# Editing a nanobody against a Variovorax DUF1488 protein

The target, a DUF1488 domain-containing protein from an unclassified Variovorax: MTSDAIYCFDRASVLFSIYPDGLTGRRVIAEISEDALRDLFGATGGGDSLVQACREHFGVIEQTALHHHRRDPTRPVALVTDDFSVSAVVSEA

The starting nanobody, numbered sequentially along its chain: QVQLAETGGGLVQPGGARTLSCAASESVSSILIMGWYRQAPGKPRELVAEIYRSGRTRYGDSLKGRFTISRDNAANTVNLQMNNLAPEDTALYYCNAHVIVRNLVREYWGQGTQVTVSS

This is the structural model for those sequences.
């Protein structure tokens, strides 16, 4: 039960849920671009391939999305390729 | 634990060419991005080139199309072909990798290899 990911054609993205306050807390909708899924996570086709790539790599995608949300909870989380390449995920202080 | 080993540095004449190589100790499947950065004395470190797991590439703005990054899938190695070198390209060149470790993206650096373009 790691992902409710769906492809959204109008946004060129896969949408998914994160739970910043744990599973009993609020649900936040985040997204990851199809380009990031193709560049980094092995997606090779249309929506089904994009969703599968998101599910197969959901651990790192979810943790990256949570980091972005916690840094600025007032902004939507919309991950792109660069969010994984410029010290974008800082796990250690 | 990822270790990155750069080779190919040295002295080169203006207008010359050189290939840098970087070998990674980790399997390709856990590496998202490999690339090259450089730092000249007294200047900030800057992106030279990077290559994504997909094979797509990106280059720093100042290179004027003279540099090409490529990946040797069989050798777990990335290469930087540098052409038409000028004294302004003199710098310490670092290999860089972004790797998934326990669901986090971690950044690793090599020790660097010096490229010196004579005046």
């Amino acid at each position: 039960m790691t992902s409710d990911a769906i492809y959204c054609f109008d946004r060129a993205s896969v949408l998914f849920s994160i739970y910043p306050d744990g599973l009993t807390g609020r649900r936040v909708i985040a997204e990851i671009s199809e380009d990031a899924l193709r560049d980094l996570f092995g997606a090779t086709g249309g929506g089904d391939s994009l969703v599968q790539a998101c599910r197969e790599h959901f651990g790192v995608i979810e943790q990256t999305a949570l980091h972005h949300h916690r840094r600025d909870p007032t902004r939507p989380v919309a991950l792109v390729t660069d969010d994984f390449s410029v010290s974008a995920v800082v796990s250690e202080a | 634990q990822v270790q990155l080993a750069e080779t190919g540095g040295g002295l080169v004449q203006p207008g010359g060419a050189r290939t840098l190589s970087c070998a990674a100790s980790e399997s390709v499947s856990s590496i998202l991005i490999m690339g090259w950065y450089r730092q000249a004395p007294g200047k900030p470190r800057e992106l030279v080139a990077e290559i994504y797991r997909s094979g797509r590439t990106r280059y720093g703005d100042s290179l004027k199309g003279r540099f090409t990054i490529s990946r040797d899938n069989a050798a777990n190695t990335v290469n930087l072909q540098m052409n038409n070198l000028a004294p302004e390209d003199t710098a310490l060149y670092y290999c860089n990798a972004h790797v998934i470790v326990r669901n986090l993206v971690r950044e690793y650096w090599g020790q660097g290899t010096q490229v010196t373009v004579s005046s």

The structures and binding effects below are a prediction model's informed guesses, and none was measured.

## Step 1: R58→P/L104→V

R58→P/L104→V was predicted to be roughly neutral. In CDR2, R58 had formed a salt bridge with target D82, whereas proline made no lasting contact. In CDR3, L104 had only grazed target V60 and Q63, and valine likewise brushed V60 and V89 through S91. The salt bridge therefore seemed dispensable, unless the valine made up for its loss. The starting design remained the template, the best design so far and the basis for the next edits.

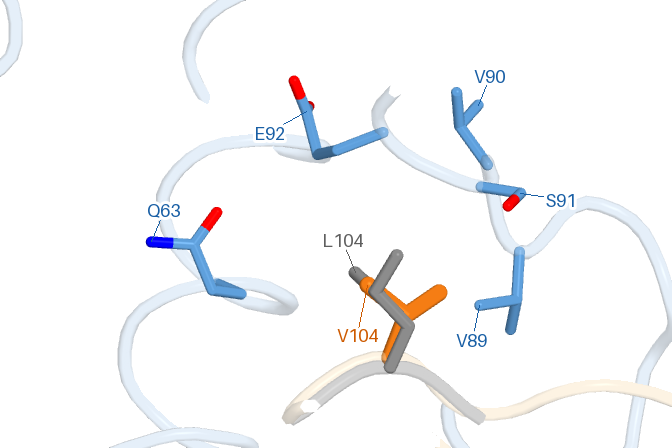
L104→V near target Q63, V89, V90, S91 and E92, with the old side chain in gray, the new one in orange and target residues in blue. The close-ups each come from a single predicted structure, whose polar contacts are dashed; some don't hold up in repeat predictions, and the text doesn't count them.

## Step 2: L32→H/R58→I

The calculation strongly disfavored L32→H/R58→I. L32, in CDR1, had rested against target L40 and F41, and R58 had paired with target D82, but the variant could not be placed with confidence. Since losing that salt bridge had been tolerated in step 1, suspicion fell on the histidine, a polar ring set against two hydrophobic side chains. Neither edit was kept.

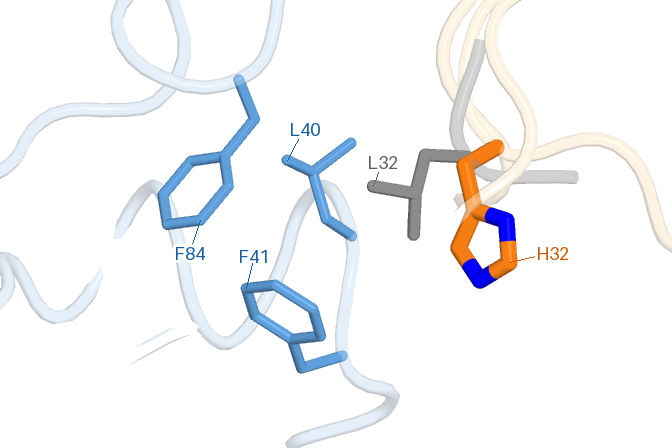
L32→H beside target L40, F41 and F84.

## Step 3: L32→H/Y52→W

With L32→H/Y52→W, the nanobody was expected to be a much weaker binder, and the template stayed. No reliable pose emerged. In the template, Y52 of CDR2 lay against target D39, L40 and T81, sharing L40 with the binder's L32. Tryptophan may have been too bulky there, but H32 had now appeared in two poor variants and might have explained both.

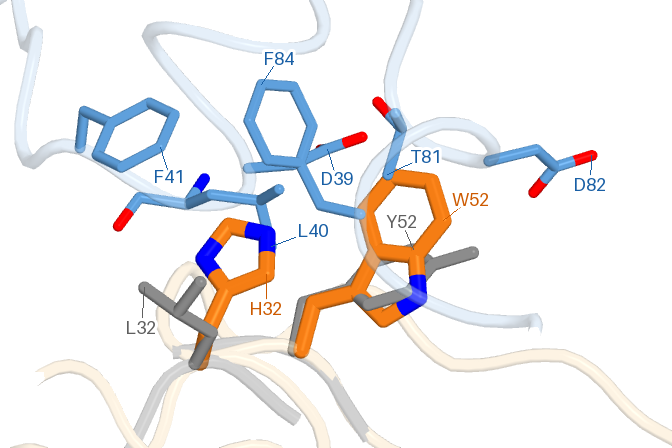
Y52→W and L32→H, overlaid on the template's pose, with target D39, L40, F41, T81, D82 and F84.

## Step 4: R53→Y/V105→P

R53→Y/V105→P was predicted to be highly deleterious and was dropped. R53 in CDR2 had touched target L40 and hydrogen-bonded to the backbones of D39 and L40, while V105 in CDR3 had leaned on target F84. The variant's position was too uncertain to assign new contacts. Proline restricts the backbone and lacks an amide hydrogen, so it may have distorted CDR3, though the tyrosine could also have contributed.

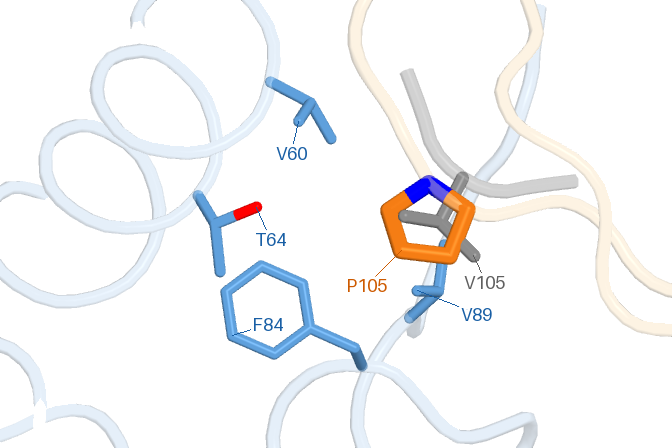
V105→P with target V60, T64, F84 and V89.

## Step 5: I100→V/N103→D

The variant carrying I100→V/N103→D was predicted to bind more tightly. Both CDR3 positions kept their partners on a target helix: residue 100 against V60, and residue 103 against G59. Valine trimmed a carbon from the hydrophobic side chain, and aspartate added a negative charge with little change in shape. The unchanged contacts did not explain the gain, and neither edit could be credited alone. This pair became part of the template.

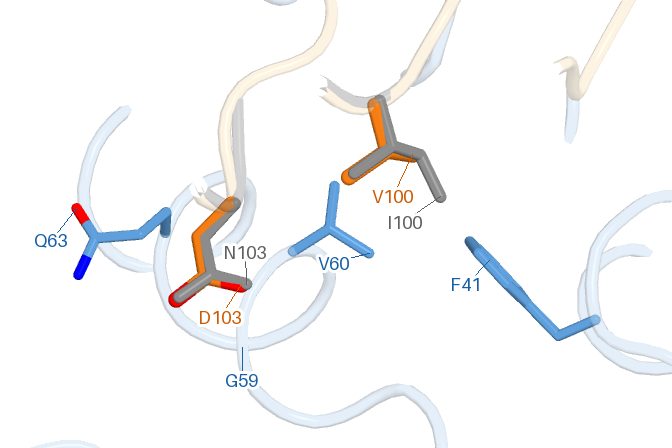
N103→D and I100→V near target F41, G59, V60 and Q63.

## Step 6: S29→A/H98→N

S29→A/H98→N was favored by the calculation. Position 29, in CDR1, had no steady contact with the target as either residue. In CDR3, H98 had sat against target S85, and asparagine kept that contact while adding a hydrogen bond to the backbone of V86. The binder's E107 also gained a hydrogen bond to the backbone of target S87, although V105 lost touch with target V89.

A compact amide suits exposed backbone because it can both donate and accept hydrogen bonds. That made N98 the more plausible contributor, though an indirect effect of A29 could not be excluded. Both edits were carried forward.

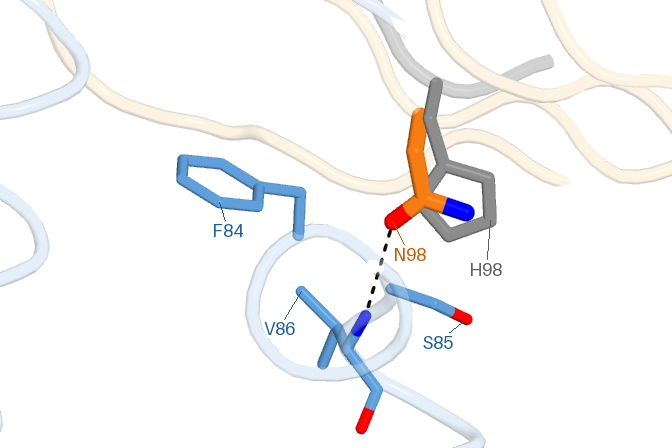
H98→N alongside target F84, S85 and V86.

## Step 7: N98→L/D103→F

N98→L/D103→F was predicted to weaken binding sharply, and the template was retained. The model found no convincing pose. Leucine is close to asparagine in size, but its side chain cannot hydrogen-bond to the backbone of target V86. Phenylalanine, meanwhile, put a large ring where a small acid had met target G59. Either could have upset CDR3.

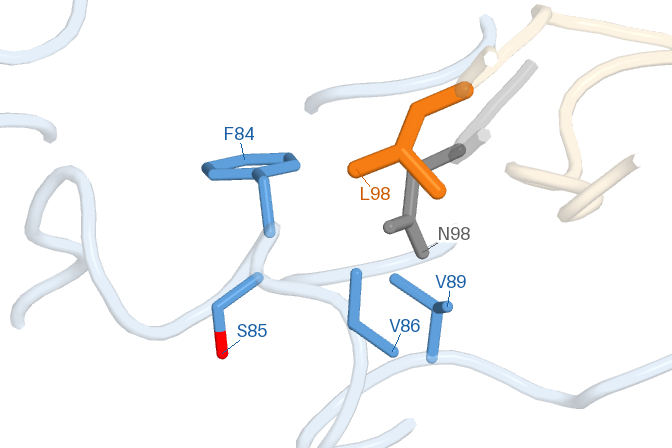
N98→L with target F84, S85, V86 and V89.

## Step 8: R53→V/E107→V

The calculation was largely indifferent to R53→V/E107→V, so neither edit was adopted. V53 still lay against target L40, but made a backbone-to-backbone hydrogen bond with D39 in place of arginine's bond to the L40 backbone. V107 gave up glutamate's hydrogen bonds to target S87, kept the contact with V86 and reached V89.

The pose shifted as well. The binder's Y37 met target V86, V105 regained target V89, and N98 hydrogen-bonded to the backbone of target F84. In exchange, I33 and N98 left target S85, and S54 lost a bond to the backbone of target D39. New hydrophobic packing may have offset the lost polar contacts.

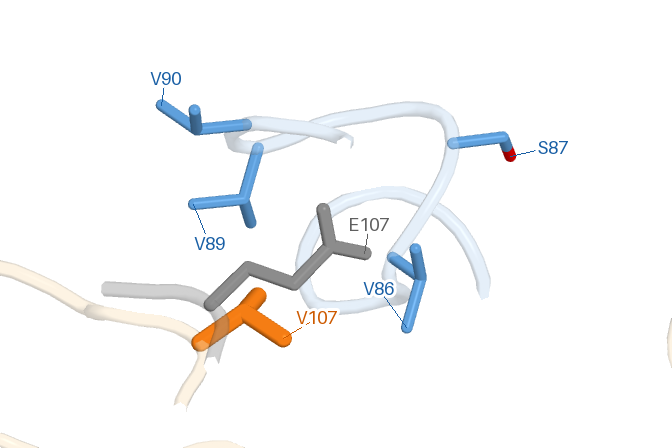
E107→V near target V86, S87, V89 and V90.

## Step 9: N98→D/D103→Q

A much weaker binder was expected from N98→D/D103→Q, which was set aside. D98 touched target V86 but no longer bonded to its backbone or rested on S85. Q103 stayed against target G59. Over in CDR2, S54 lost a hydrogen bond to the backbone of target D39, and R58 lost its salt bridge to target D82. Aspartate has nearly asparagine's shape but normally cannot donate a hydrogen bond, which may have mattered here, as may the loss of charge at 103.

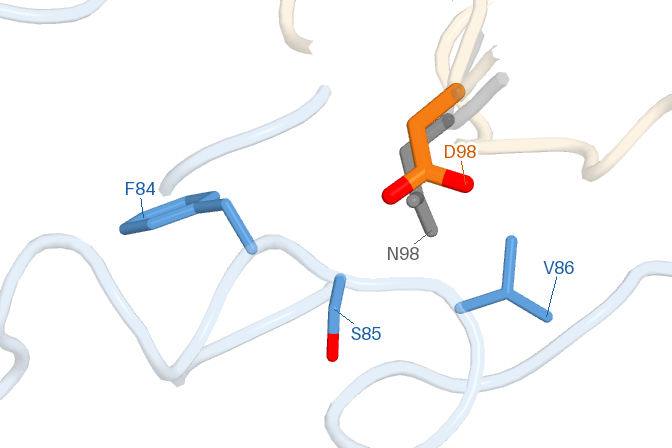
N98→D beside target F84, S85 and V86.

## Step 10: L104→Y/V105→G

L104→Y/V105→G was heavily disfavored by the calculation and went no further. Tyrosine took over leucine's contact with target Q63, but G105 lost valine's contact with target F84 and merely skimmed V60. The hydrogen bonds from N98 to target V86 and from E107 to target S87 also disappeared. Glycine probably both removed hydrophobic packing and loosened the loop, although the tyrosine's share was unknown.

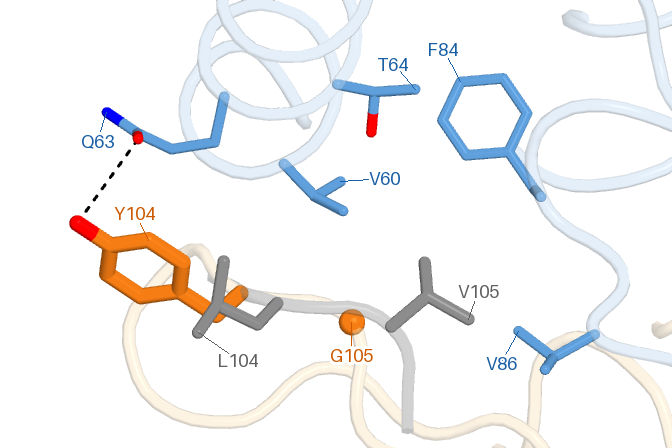
L104→Y and V105→G with target V60, Q63, T64, F84 and V86.

## Step 11: L32→M/R56→Y

The L32→M/R56→Y variant was predicted to bind far more weakly. Methionine preserved leucine's contacts with target L40 and F41 and extended to F84. In CDR2, however, R56's salt bridge with target D39 gave way to a glancing touch from tyrosine. R53 and S54 also lost hydrogen bonds to the target backbone at L40 and D39, respectively.

The binder's E50 was no longer close to the like charge of target D82, but any relief was evidently too small. A loosened hold around target D39 was a plausible cause, without clearing the methionine. The template was unchanged.

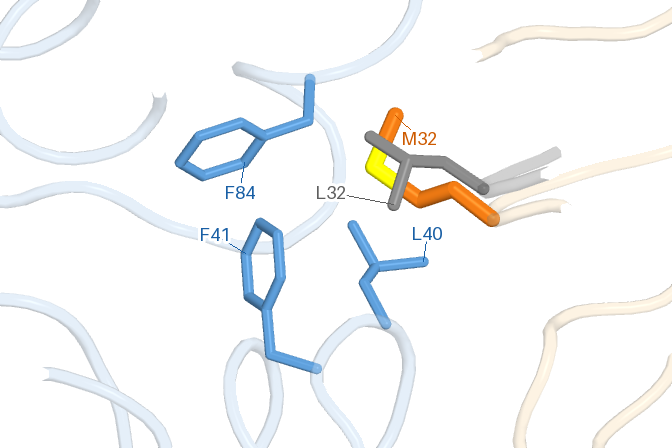
L32→M against target L40, F41 and F84.

## Step 12: R56→K/N98→V

R56→K/N98→V was predicted to be very deleterious and was not kept. Lysine maintained the salt bridge with target D39, and E50 again moved clear of target D82. Valine at 98 touched target V86 but lost the S85 contact and the backbone hydrogen bond, while E107 lost a hydrogen bond to target S87. With the charge pair intact, replacing the amide at 98 looked the likelier cause, though lysine is not a perfect substitute for arginine.

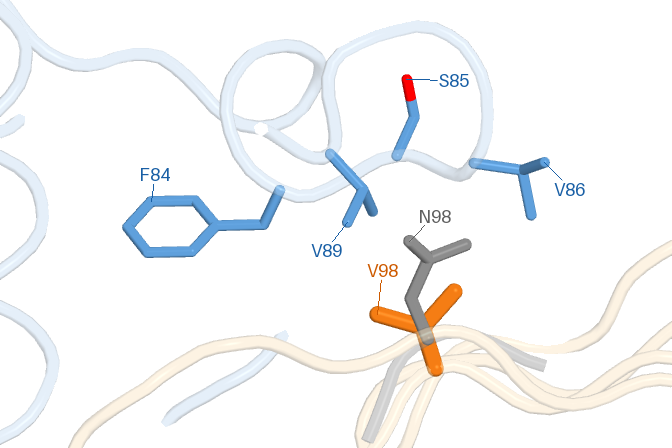
N98→V with target F84, S85, V86 and V89.

## Step 13: R58→K/V105→I

Predicted binding hardly changed with R58→K/V105→I. K58 preserved the salt bridge to target D82. I105 kept valine's contact with target F84 and added V60, and the binder's I33 also reached F84. Both edits conserved the side chain's chemistry, which probably explained the tolerance. The extra contacts brought no clear advantage, so the template stood.

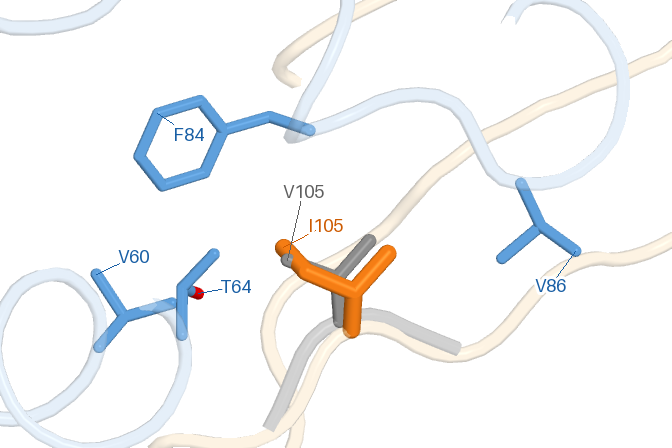
V105→I near target V60, T64, F84 and V86.

## Step 14: N98→F/D103→N

The calculation disfavored N98→F/D103→N by a wide margin, and it was discarded. F98 rested on target S85 without the hydrogen bond to V86, while N103 remained against target G59. Elsewhere, the binder's R58, L104 and E107 lost contacts with target D82, Q63 and V86, respectively. The bulky ring may have displaced its neighbors, but reversing one of the step 5 edits could also have carried a cost.

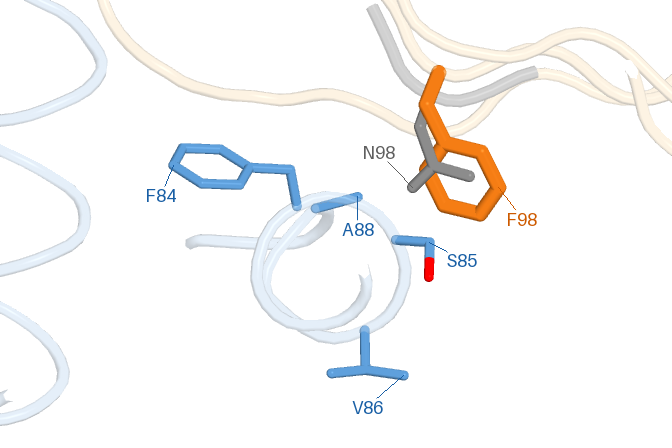
N98→F beside target F84, S85, V86 and A88.

## Step 15: L32→F/D103→N

L32→F/D103→N was expected to give a far weaker binder, leaving the template in place. Phenylalanine touched target L40 and F41, as leucine had, and also F84. N103 still met target G59. With no contact lost, the reason was unclear. The hydrophobic patch may fit leucine's shape best, since methionine had also reached F84 in a poor variant, or the charge at 103 may matter more than its contact suggested.

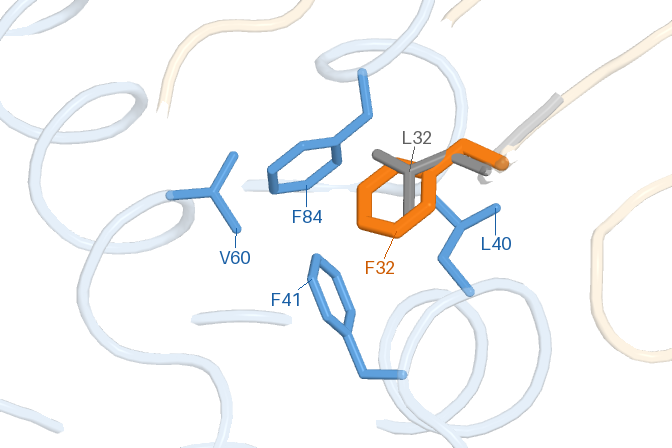
L32→F with target L40, F41, V60 and F84.

## Step 16: R56→F/N98→S

For R56→F/N98→S, the prediction was much weaker binding, and the pair was dropped. No pose could be trusted. Phenylalanine removed the charge that had paired with target D39, and serine, though polar, may have been too short to bond to the backbone of target V86. CDR2 and CDR3 might thus each have lost an anchor.

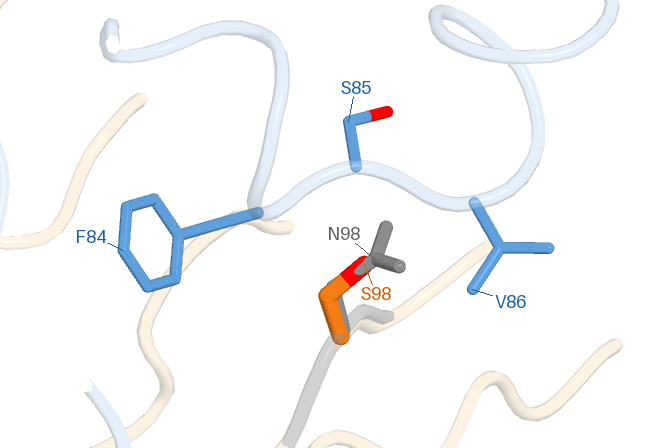
N98→S, overlaid on the template's pose, with target F84, S85 and V86.

## Step 17: Y52→G/S54→D

Y52→G/S54→D was strongly disfavored by the calculation, and neither edit was retained. The model could not settle on a placement. Glycine deleted the ring that had covered target D39, L40 and T81. S54 had nestled against target D39 and hydrogen-bonded to its backbone, so aspartate there would probably have pushed two negative charges together.

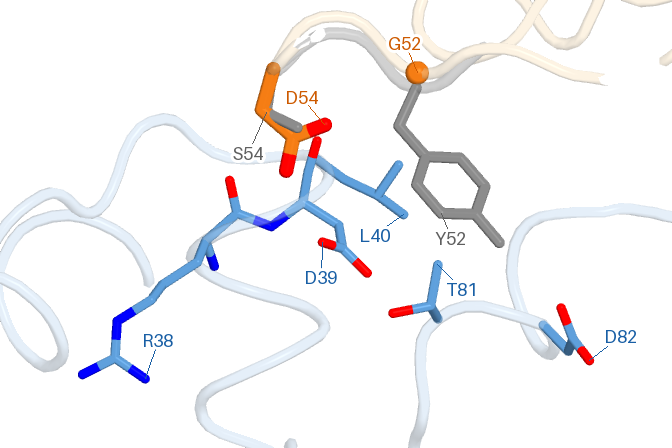
S54→D and Y52→G, overlaid on the template's pose, with target R38, D39, L40, T81 and D82.

## Step 18: N98→Y/D103→F

The nanobody with N98→Y/D103→F was predicted to bind much more weakly and did not replace the template. Y98 kept the target S85 contact and a hydrogen bond to the V86 backbone, and it also packed against V86 and V89. F103 stayed on target G59. However, L104 left target Q63, E107 stopped packing against target V86, and S54 lost a bond to the backbone of target D39. The hydrogen bond at 98 was therefore not enough by itself, perhaps because one or both large rings crowded the loop.

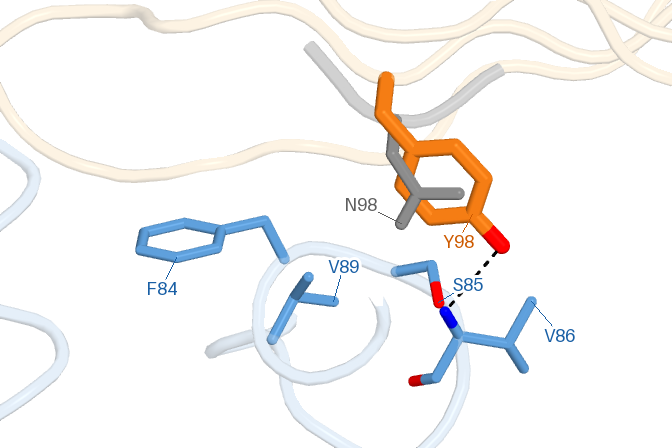
N98→Y near target F84, S85, V86 and V89.

## Step 19: I33→F/Y52→D

I33→F/Y52→D was predicted to be severely deleterious and was rejected. It yielded no dependable pose. I33, in CDR1, had fitted against target L40 and S85, where phenylalanine may have been too large. Aspartate at 52 replaced an aromatic surface with a negative charge beside target D39, probably sacrificing packing and adding repulsion.

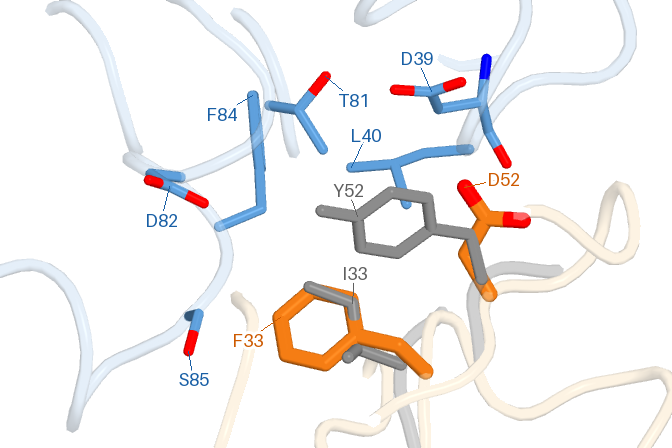
I33→F and Y52→D, overlaid on the template's pose, with target D39, L40, T81, D82, F84 and S85.

## The final design: S29→A/H98→N/I100→V/N103→D

The best design was the template reached in step 6. It had a confidently modelled interface and was predicted to bind far more tightly than the starting nanobody.

Its sequence: QVQLAETGGGLVQPGGARTLSCAASESVASILIMGWYRQAPGKPRELVAEIYRSGRTRYGDSLKGRFTISRDNAANTVNLQMNNLAPEDTALYYCNANVVVRDLVREYWGQGTQVTVSS

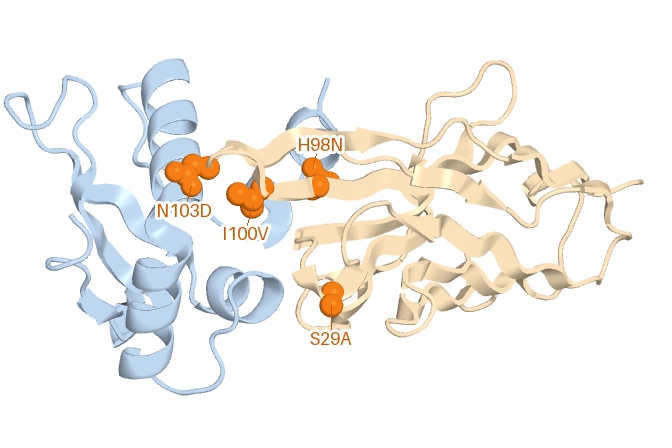
The whole final complex, with the target in pale blue, the binder in pale orange and side chains that differ from the start as orange spheres.

## What this target wants

Because edits came in pairs, preferences at single positions are inferences. Around target D39, L40 and F41, the predictions favor leucine at binder position 32, isoleucine at 33, tyrosine at 52, a small uncharged serine at 54 and a positive residue at 56. Variants that put acids beside target D39, or aromatic rings at 32, 33 or 56, were all strongly disfavored.

Along target F84 to S87, the predictions favor asparagine at binder position 98, compact and able to hydrogen-bond to the V86 backbone. Every later replacement was disfavored along with its partner edit. Position 105 appears to need a branched hydrophobic side chain, valine or isoleucine, against target F84, with glycine and proline best avoided. On the helix bearing target G59 and V60, the favored combination is V100 with D103.

Binder positions 53, 58 and 107 look more forgiving, as did 104 in the starting design, since each changed in a roughly neutral variant. Above all, the predictions favor side chains of modest size in CDR3 and an undisturbed hold on target D39 and L40. Added bulk never improved predicted binding, even when it touched more of the target.